Fitting a nanobody to a translation elongation factor-like protein

How does a binder cover greasy side chains while also satisfying the charges and backbone groups beside them? That is the problem at this site on a translation elongation factor-like protein from unclassified Candidatus Peregrinibacteria, where strands and loops mix leucine, isoleucine and phenylalanine with glutamate, aspartate and lysine.

Target sequence: MKTCGVCEGYFDKIEVAIIKLTGTLKVGERIIFEKIDGLFEQKVESMQINRKDVKRAKAGSDIGLKVAMKPNVGTTVYKVIQ

Starting nanobody: QVQLQESGGGLVQPGGSLRLSCAASGSTSDILVMGWYRQAPGKQRELVAAITREGNSLYADSVKGRFTISRDNAKNTVYLQMNSLKPEDTAVYYCTAQAASSPRVYWGQGTQVTVSS

The predicted pose of the binder on its target:
Amino acid sequence: MKTCGVCEGYFDKIEVAIIKLTGTLKVGERIIFEKIDGLFEQKVESMQINRKDVKRAKAGSDIGLKVAMKPNVGTTVYKVIQ
Amino acid sequence: QVQLQESGGGLVQPGGSLRLSCAASGSTSDILVMGWYRQAPGKQRELVAAITREGNSLYADSVKGRFTISRDNAKNTVYLQMNSLKPEDTAVYYCTAQAASSPRVYWGQGTQVTVSS
Repeated sequence: MKTCGVCEGYFDKIEVAIIKLTGTLKVGERIIFEKIDGLFEQKVESMQINRKDVKRAKAGSDIGLKVAMKPNVGTTVYKVIQ
Repeated sequence: QVQLQESGGGLVQPGGSLRLSCAASGSTSDILVMGWYRQAPGKQRELVAAITREGNSLYADSVKGRFTISRDNAKNTVYLQMNSLKPEDTAVYYCTAQAASSPRVYWGQGTQVTVSS
């Protein structure tokens, strides 16, 4: 696995995490992050930059990432490499 | 529902080795990430290692090069090979697993590892 970002915040009502990317991320890739009760793996179903849907984003971007569970704020987000 | 049962803990001298196993049972059709946490007396739980169904692993810095995580998907079982054990590795080790069908993370009851001369 490879680090791809850090969770900076979370909007509960829309289930979106704010991620500062440190690597490239694409829709369809799988990610892992720590939530309150352990590690959680999900597929990237959608992400946004500046409120616009994107299929990929580069290192240095701040993205809105749709998540099934709230990541711990400050946690590292890992990308599954395959 | 998924139940996790750890085994392989025990007492070992510094520099020794142990292999932990954790078998998942119940509704195990799709188990995603599996992993190991540990908790020493008076300390917070910490992630030790994790492995995806595809075999991608990560390790805490304190165990890199000494511990190896692996899994057998046909048996829904995860392993932790612990080499070059140190007294600071003394803890209760907990297995975790995430089912694909649920946001839940399942936990075992733990197995004690004690490293002492």

All structures and binding changes here are computed predictions for each variant, not measurements. Residues are numbered sequentially along each chain, not by an antibody scheme. Each candidate mutates the parent sequence, meaning the best binder so far.

Problem. Binder Leu32, in CDR1, rests against target Glu41. With p.Leu32Pro, is the modelled complex more or less stable?

Solution. Less stable. Pro32 still touches Glu41, but binder Val33 loses its backbone hydrogen bond to that residue and binder Gln98 loses its packing there. Proline's rigid backbone probably distorts the neighbouring stretch.

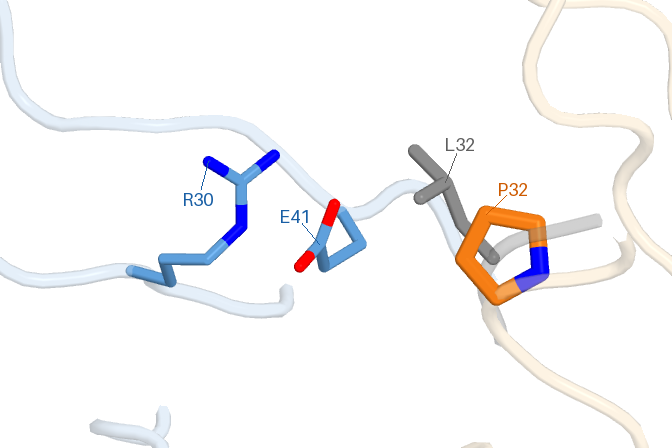
The mutation p.Leu32Pro beside target Arg30 and Glu41, with the old side chain gray, the new one orange and target residues blue. The close-ups each come from a single predicted structure, whose polar contacts are dashed; the text follows the consensus of the predictions, so the two can differ.

Problem. Binder Leu58, in CDR2, lies against target Met1 and Tyr78. Binder Gln98, in CDR3, contacts target Phe40 and Glu41 and hydrogen-bonds to the latter's backbone. Up, down, or flat: predicted binding after p.Leu58Pro + p.Gln98Lys?

Solution. Far down. No reliable bound arrangement emerges. Proline may disturb the backbone, or lysine may fit poorly, but the pair does not separate these effects.

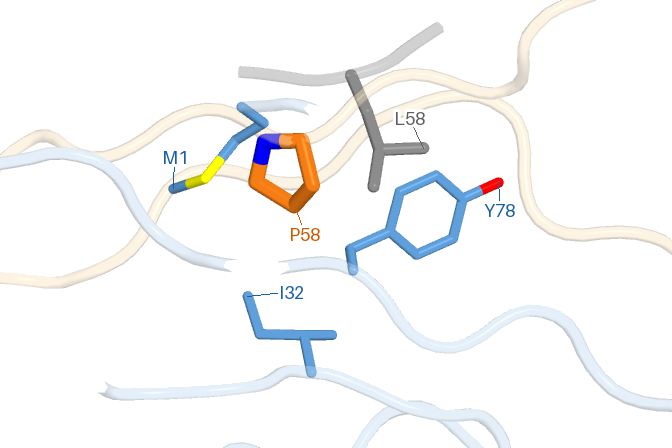
The mutation p.Leu58Pro near target Met1, Ile32 and Tyr78.

Problem. Binder Val33, in CDR1, meets target Ile32, Leu39 and Glu41, while binder Ser57, in CDR2, grazes target Met1. Does p.Val33Ile + p.Ser57Phe improve modelled complementarity?

Solution. No, predicted binding is about unchanged, and the parent sequence stays. Ile33 keeps valine's contacts, including the backbone bond to Glu41, and Phe57 only brushes Met1, although binder Thr52 loses target Val80. The added bulk apparently finds little to grip.

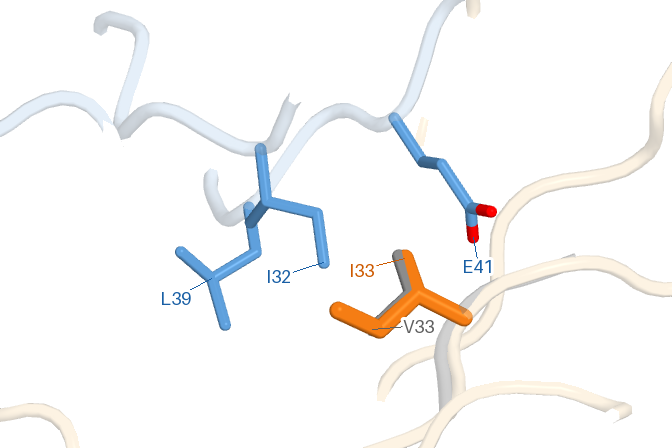
The mutation p.Val33Ile among target Ile32, Leu39 and Glu41.

Problem. Binder Leu58 touches target Met1 and Tyr78, and binder Val105, in CDR3, touches target Gly38. Would p.Leu58Val + p.Val105Ser make the predicted complex more or less stable?

Solution. About equally stable, so neither is kept. Val58 retains leucine's partners, and Ser105 hydrogen-bonds to target Lys35 and the Asp37 backbone. Binder Tyr37 gains target Leu39 and binder Ser57 bonds backbone to backbone with Met1, but binder Gln98 stops packing against target Glu41. Gains and losses may cancel.

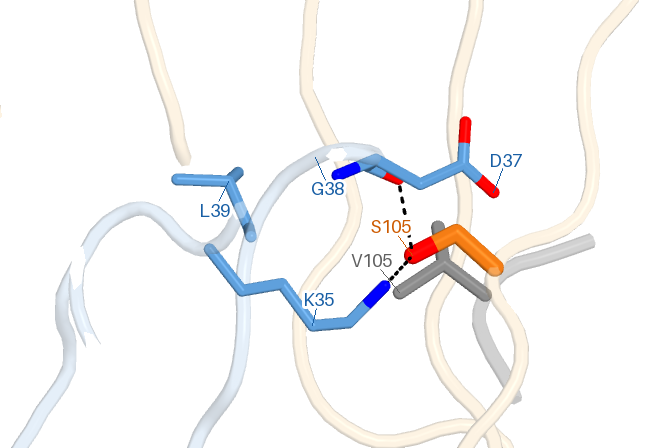
The mutation p.Val105Ser beside target Lys35, Asp37, Gly38 and Leu39.

Problem. The mutation p.Leu58Glu puts an acid where leucine meets target Met1 and Tyr78. Is expected binding up, down, or flat?

Solution. Sharply down, with no dependable placement of the binder. A carboxylate probably pays heavily for shedding water against these largely nonpolar side chains.

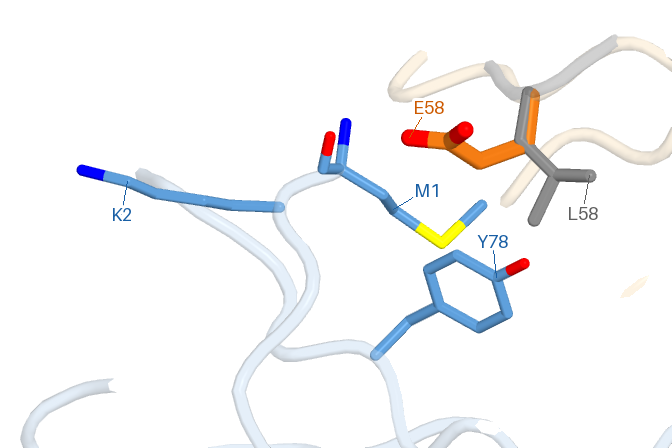
The p.Leu58Glu candidate overlaid on the parent's pose, near target Met1, Lys2 and Tyr78.

Problem. Binder Val105 sits against target Gly38. Does p.Val105Lys improve the computed fit?

Solution. No, predicted binding worsens greatly. The complex is too uncertain for contacts to explain why, though a long, positive side chain may be unwelcome near target Lys35, even with Asp37 nearby.

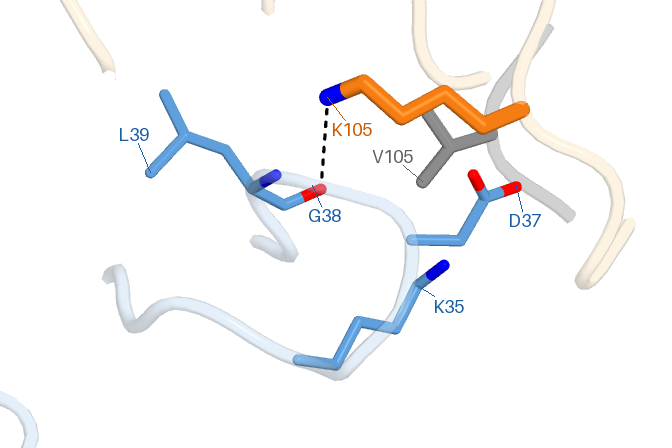
The mutation p.Val105Lys with target Lys35, Asp37, Gly38 and Leu39.

Problem. Binder Leu32 contacts target Glu41, and binder Leu58 contacts target Met1 and Tyr78. If p.Leu32Phe + p.Leu58Ile goes in, is the modelled complex more or less stable?

Solution. Much less stable, and no trustworthy arrangement is found. Both positions remain hydrophobic, which suggests a problem of shape, but either mutation could be responsible.

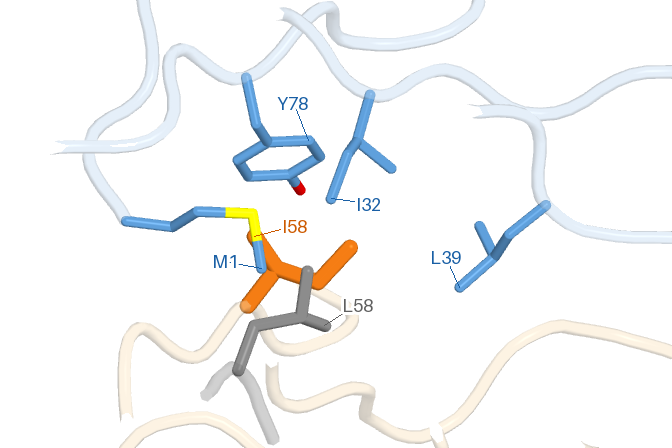
The mutation p.Leu58Ile near target Met1, Ile32, Leu39 and Tyr78.

Problem. The pair p.Leu58Gly + p.Val105Arg removes the side chain facing target Met1 and Tyr78 and lengthens the one facing target Gly38. Up, down, or flat for predicted binding?

Solution. Steeply down, leaving the binder's position unresolved. Lost packing at 58 and a bulky positive group at 105 are both plausible causes.

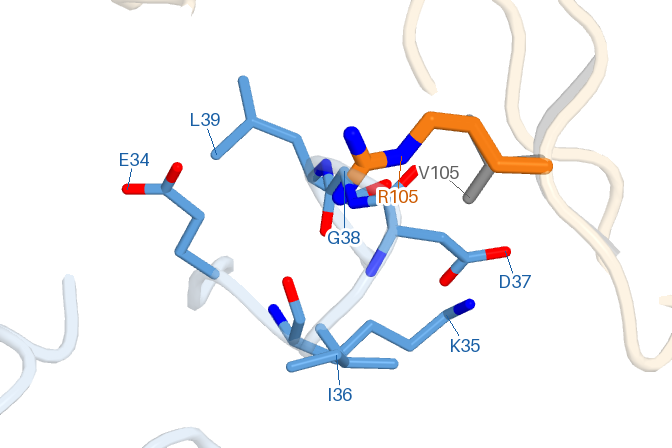
The mutation p.Val105Arg, overlaid on the parent's pose, beside target residues Glu34 through Leu39.

Problem. Does p.Leu58Asp, replacing the leucine against target Met1 and Tyr78, improve modelled complementarity?

Solution. No, expected binding is far worse, and no credible complex results. Aspartate fares like glutamate, suggesting that this patch disfavors an acid whatever its length.

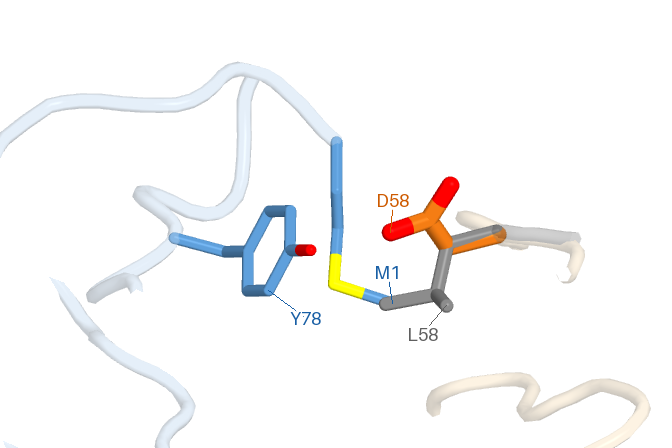
The p.Leu58Asp candidate overlaid on the parent's pose, with target Met1 and Tyr78.

Problem. Binder Leu32 touches target Glu41. Binder Asn56, in CDR2, leans on target Val80 and hydrogen-bonds to the Ile81 backbone. Does p.Leu32Val + p.Asn56Arg leave the predicted complex more or less stable?

Solution. Far less stable, without a reliable geometry to inspect. Arginine may crowd the target's chain ends, or valine may fit poorly at 32; neither is tested alone.

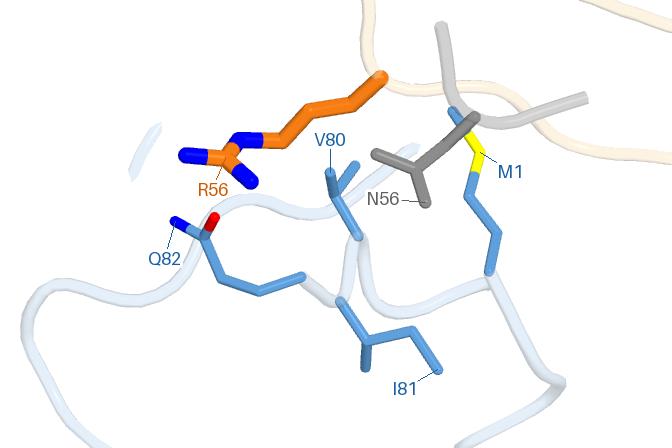
The mutation p.Asn56Arg near target Met1, Val80, Ile81 and Gln82.

Problem. Binder Asn56 engages target Val80 and Ile81, while binder Ser57 hardly reaches target Met1. Up, down, or flat: computed binding after p.Asn56Ser + p.Ser57Ala?

Solution. Up, and this candidate becomes the parent sequence. Ser56 trades the old contacts for a hydrogen bond to the Met1 backbone, Ala57 bonds backbone to backbone with Met1, and binder Tyr37 gains target Leu39. Smaller side chains may let CDR2 settle against the start of the target chain, though neither mutation can be credited alone.

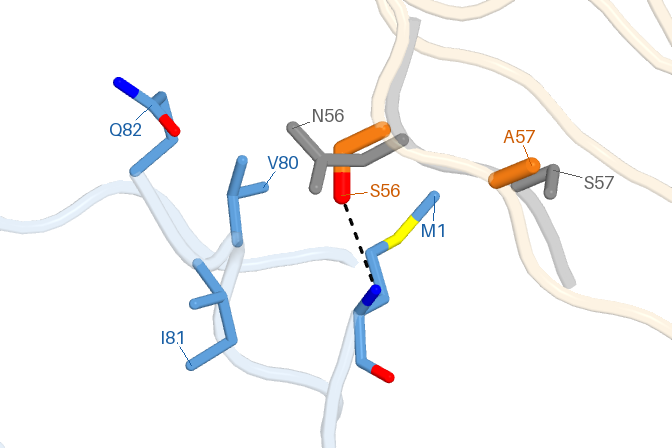
The mutations p.Asn56Ser + p.Ser57Ala with target Met1, Val80, Ile81 and Gln82.

Problem. Binder Gln98 still contacts target Phe40 and Glu41 and bonds to the Glu41 backbone. Would p.Gln98Lys make the modelled complex more or less stable?

Solution. Less stable. Lys98 keeps only Phe40 and forms no salt bridge with Glu41. Binder Leu32 regains packing against Glu41, but the new contacts of binder Tyr37 and Ala57 disappear. Lysine seems to fit this strand poorly and unsettle the wider interface.

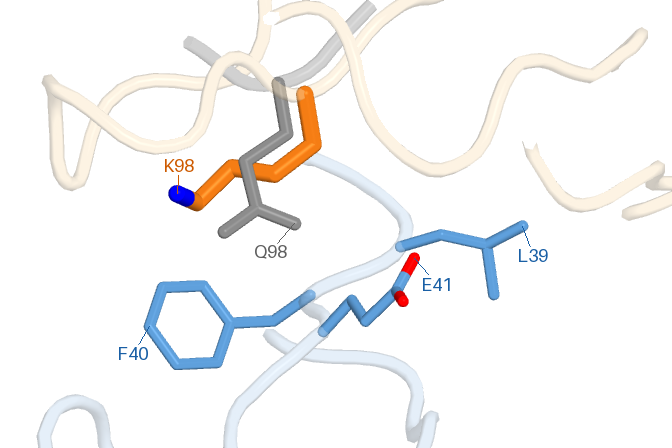
The mutation p.Gln98Lys beside target Leu39, Phe40 and Glu41.

Problem. In the parent sequence, Leu32 now only skims target Arg30 and Glu41. Does p.Leu32Tyr improve computed complementarity?

Solution. No, predicted binding worsens greatly. Tyr32 does press against both residues, and binder Tyr37, Leu47 and Ser101 gain contacts. However, binder Val33 loses target Ile32, Leu39 and its backbone bond to Glu41. The large ring probably wins local contact by prying away a more valuable anchor.

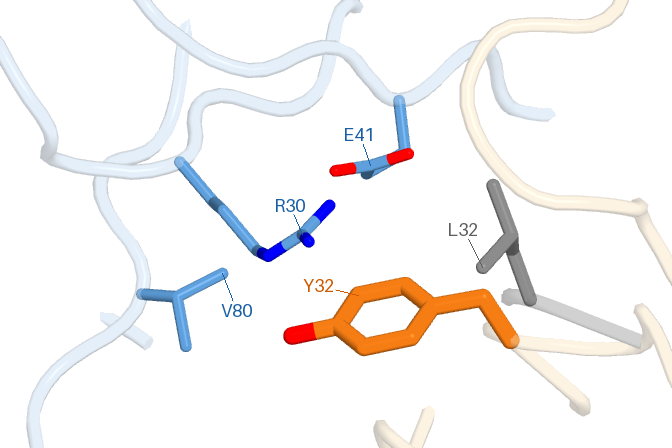
The mutation p.Leu32Tyr near target Arg30, Glu41 and Val80.

Problem. Binder Leu58 faces target Met1 and Tyr78, and binder Gln98 faces target Phe40 and Glu41. Is predicted binding up, down, or flat after p.Leu58Tyr + p.Gln98His?

Solution. Down. Tyr58 now meets target Ile32, Leu39 and Glu41, hydrogen-bonding to the last, while His98 meets target Lys2 and Thr3, bonding to Thr3. Binder Val33, Tyr37 and Ala57 lose contacts. Such different partners suggest that the whole nanobody shifts into a less favorable orientation.

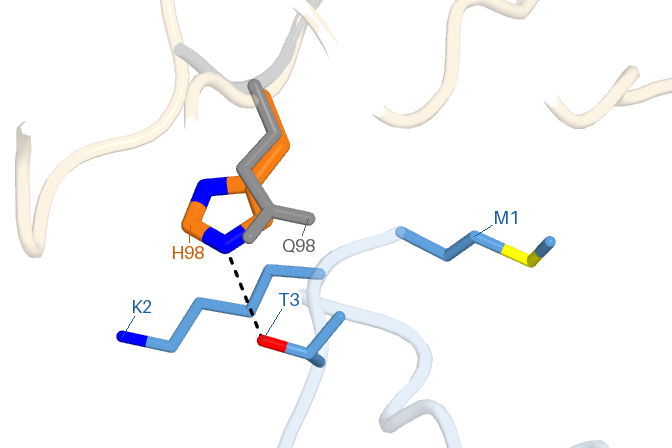
The mutation p.Gln98His near target Met1, Lys2 and Thr3, with the parent overlaid on the candidate's pose.

Problem. Binder Ser56 bonds to the target's Met1 backbone, and binder Leu58 rests on Met1 and Tyr78. With p.Ser56Trp + p.Leu58Ile, is the computed complex more or less stable?

Solution. Much less stable, with no convincing placement. Tryptophan may be too large here, but Ile58 also appears in an earlier pair that fares badly, so the cause stays open.

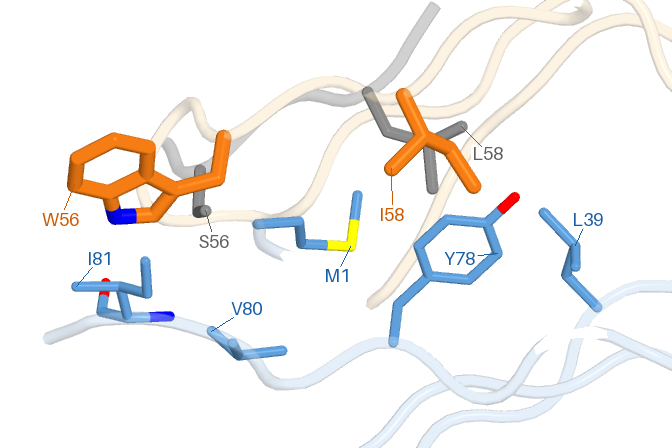
The mutations p.Ser56Trp + p.Leu58Ile among target Met1, Leu39, Tyr78, Val80 and Ile81.

Problem. Binder Gln98 touches target Phe40 and Glu41, bonding to the latter's backbone. Binder Pro103, also in CDR3, touches target Met69 and bonds through its own backbone to target Lys35. Up, down, or flat: expected binding after p.Gln98Met + p.Pro103Gly?

Solution. Up, and both mutations join the parent sequence. Met98 gives up the hydrogen bond but lies along target Leu39, Phe40 and Glu41. Gly103 keeps the Lys35 bond and loses Met69, while binder Leu32 closes on Glu41. Methionine's flexible, nonpolar chain may suit this strand, and glycine may relax the loop; their separate contributions are unknown.

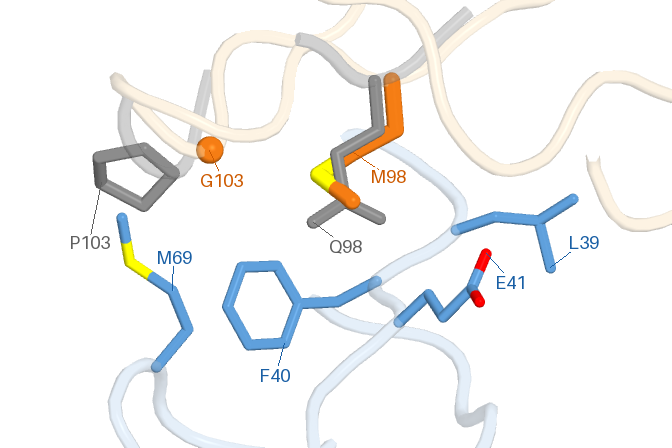
The mutations p.Gln98Met + p.Pro103Gly with target Leu39, Phe40, Glu41 and Met69.

Problem. Binder Thr52, in CDR2, contacts target Met1 and Val80, and binder Thr96, in CDR3, just reaches target Leu39. Does p.Thr52Tyr + p.Thr96Tyr improve the modelled fit?

Solution. No, predicted binding is far worse, and the bound geometry is uncertain. There may be too little room for one or both rings.

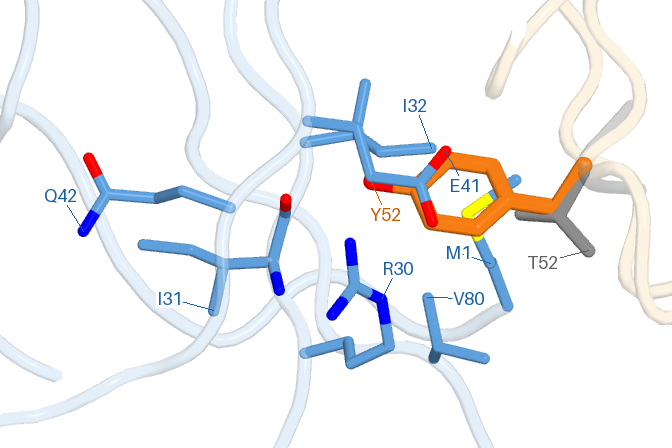
The mutation p.Thr52Tyr, overlaid on the parent's pose, near target Met1, Arg30, Ile32, Glu41 and Val80.

Problem. Binder Val105 now rests against target Asp37 and Gly38. If p.Val105Asn goes in, is the predicted complex more or less stable?

Solution. More stable, and the mutation is kept. Asn105 preserves both contacts and adds hydrogen bonds to target Lys35 and the Leu39 backbone. A compact, neutral amide apparently supplies packing and polar partners together, whereas serine, in its paired candidate, offers bonds without that packing.

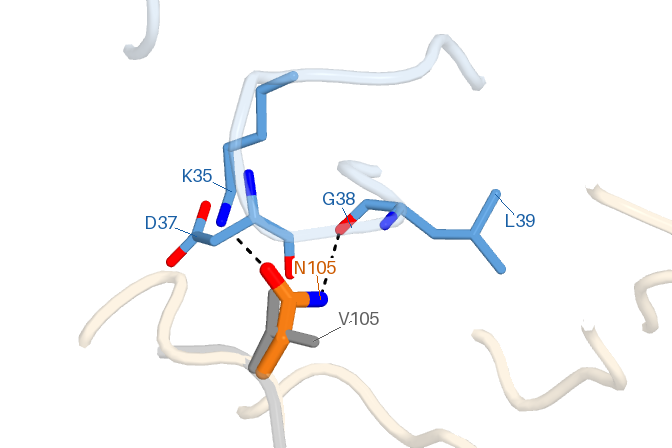
The mutation p.Val105Asn beside target Lys35, Asp37, Gly38 and Leu39.

The best design carries p.Asn56Ser + p.Ser57Ala + p.Gln98Met + p.Pro103Gly + p.Val105Asn. Its predicted binding is far better than the starting nanobody's, and its interface is modelled with confidence.

Final sequence: QVQLQESGGGLVQPGGSLRLSCAASGSTSDILVMGWYRQAPGKQRELVAAITREGSALYADSVKGRFTISRDNAKNTVYLQMNSLKPEDTAVYYCTAMAASSGRNYWGQGTQVTVSS

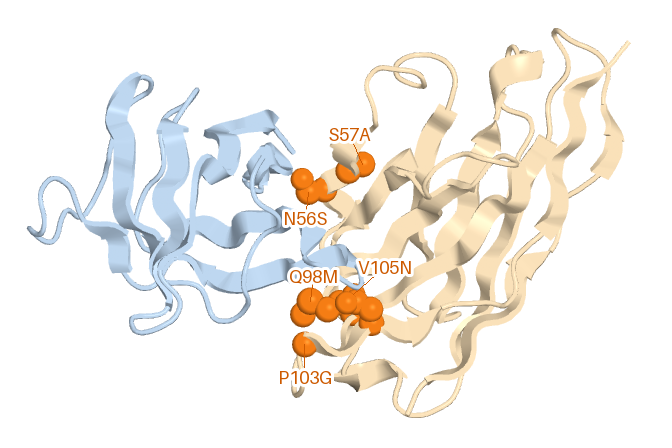
The whole final complex, with the target pale blue, the binder pale orange and side chains that differ from the start as orange spheres.

The predictions favor a binder that covers the target's Ile32, Leu39 and Phe40 while hydrogen-bonding around them. Binder Val33 supplies compact hydrophobic packing and a backbone bond to target Glu41, with leucine preferred beside it at 32. Framework Tyr37, Leu47 and Trp107, never varied here, together engage target Glu34, Asp37 and Leu39.

In CDR2, the favored combination is small residues at 56 and 57 that bond to the target's Met1 backbone, plus leucine at 58 against target Met1 and Tyr78, where valine also appears tolerable. In CDR3, it is methionine at 98 paired with glycine at 103, and a neutral amide at 105 reaching target Lys35 and the Leu39 backbone.

The predictions disfavor proline or tyrosine at binder position 32, acids at 58, and lysine at 98 or 105. Bulky residues at 52, 56 and 96 are also suspect, although that evidence comes only from paired mutations.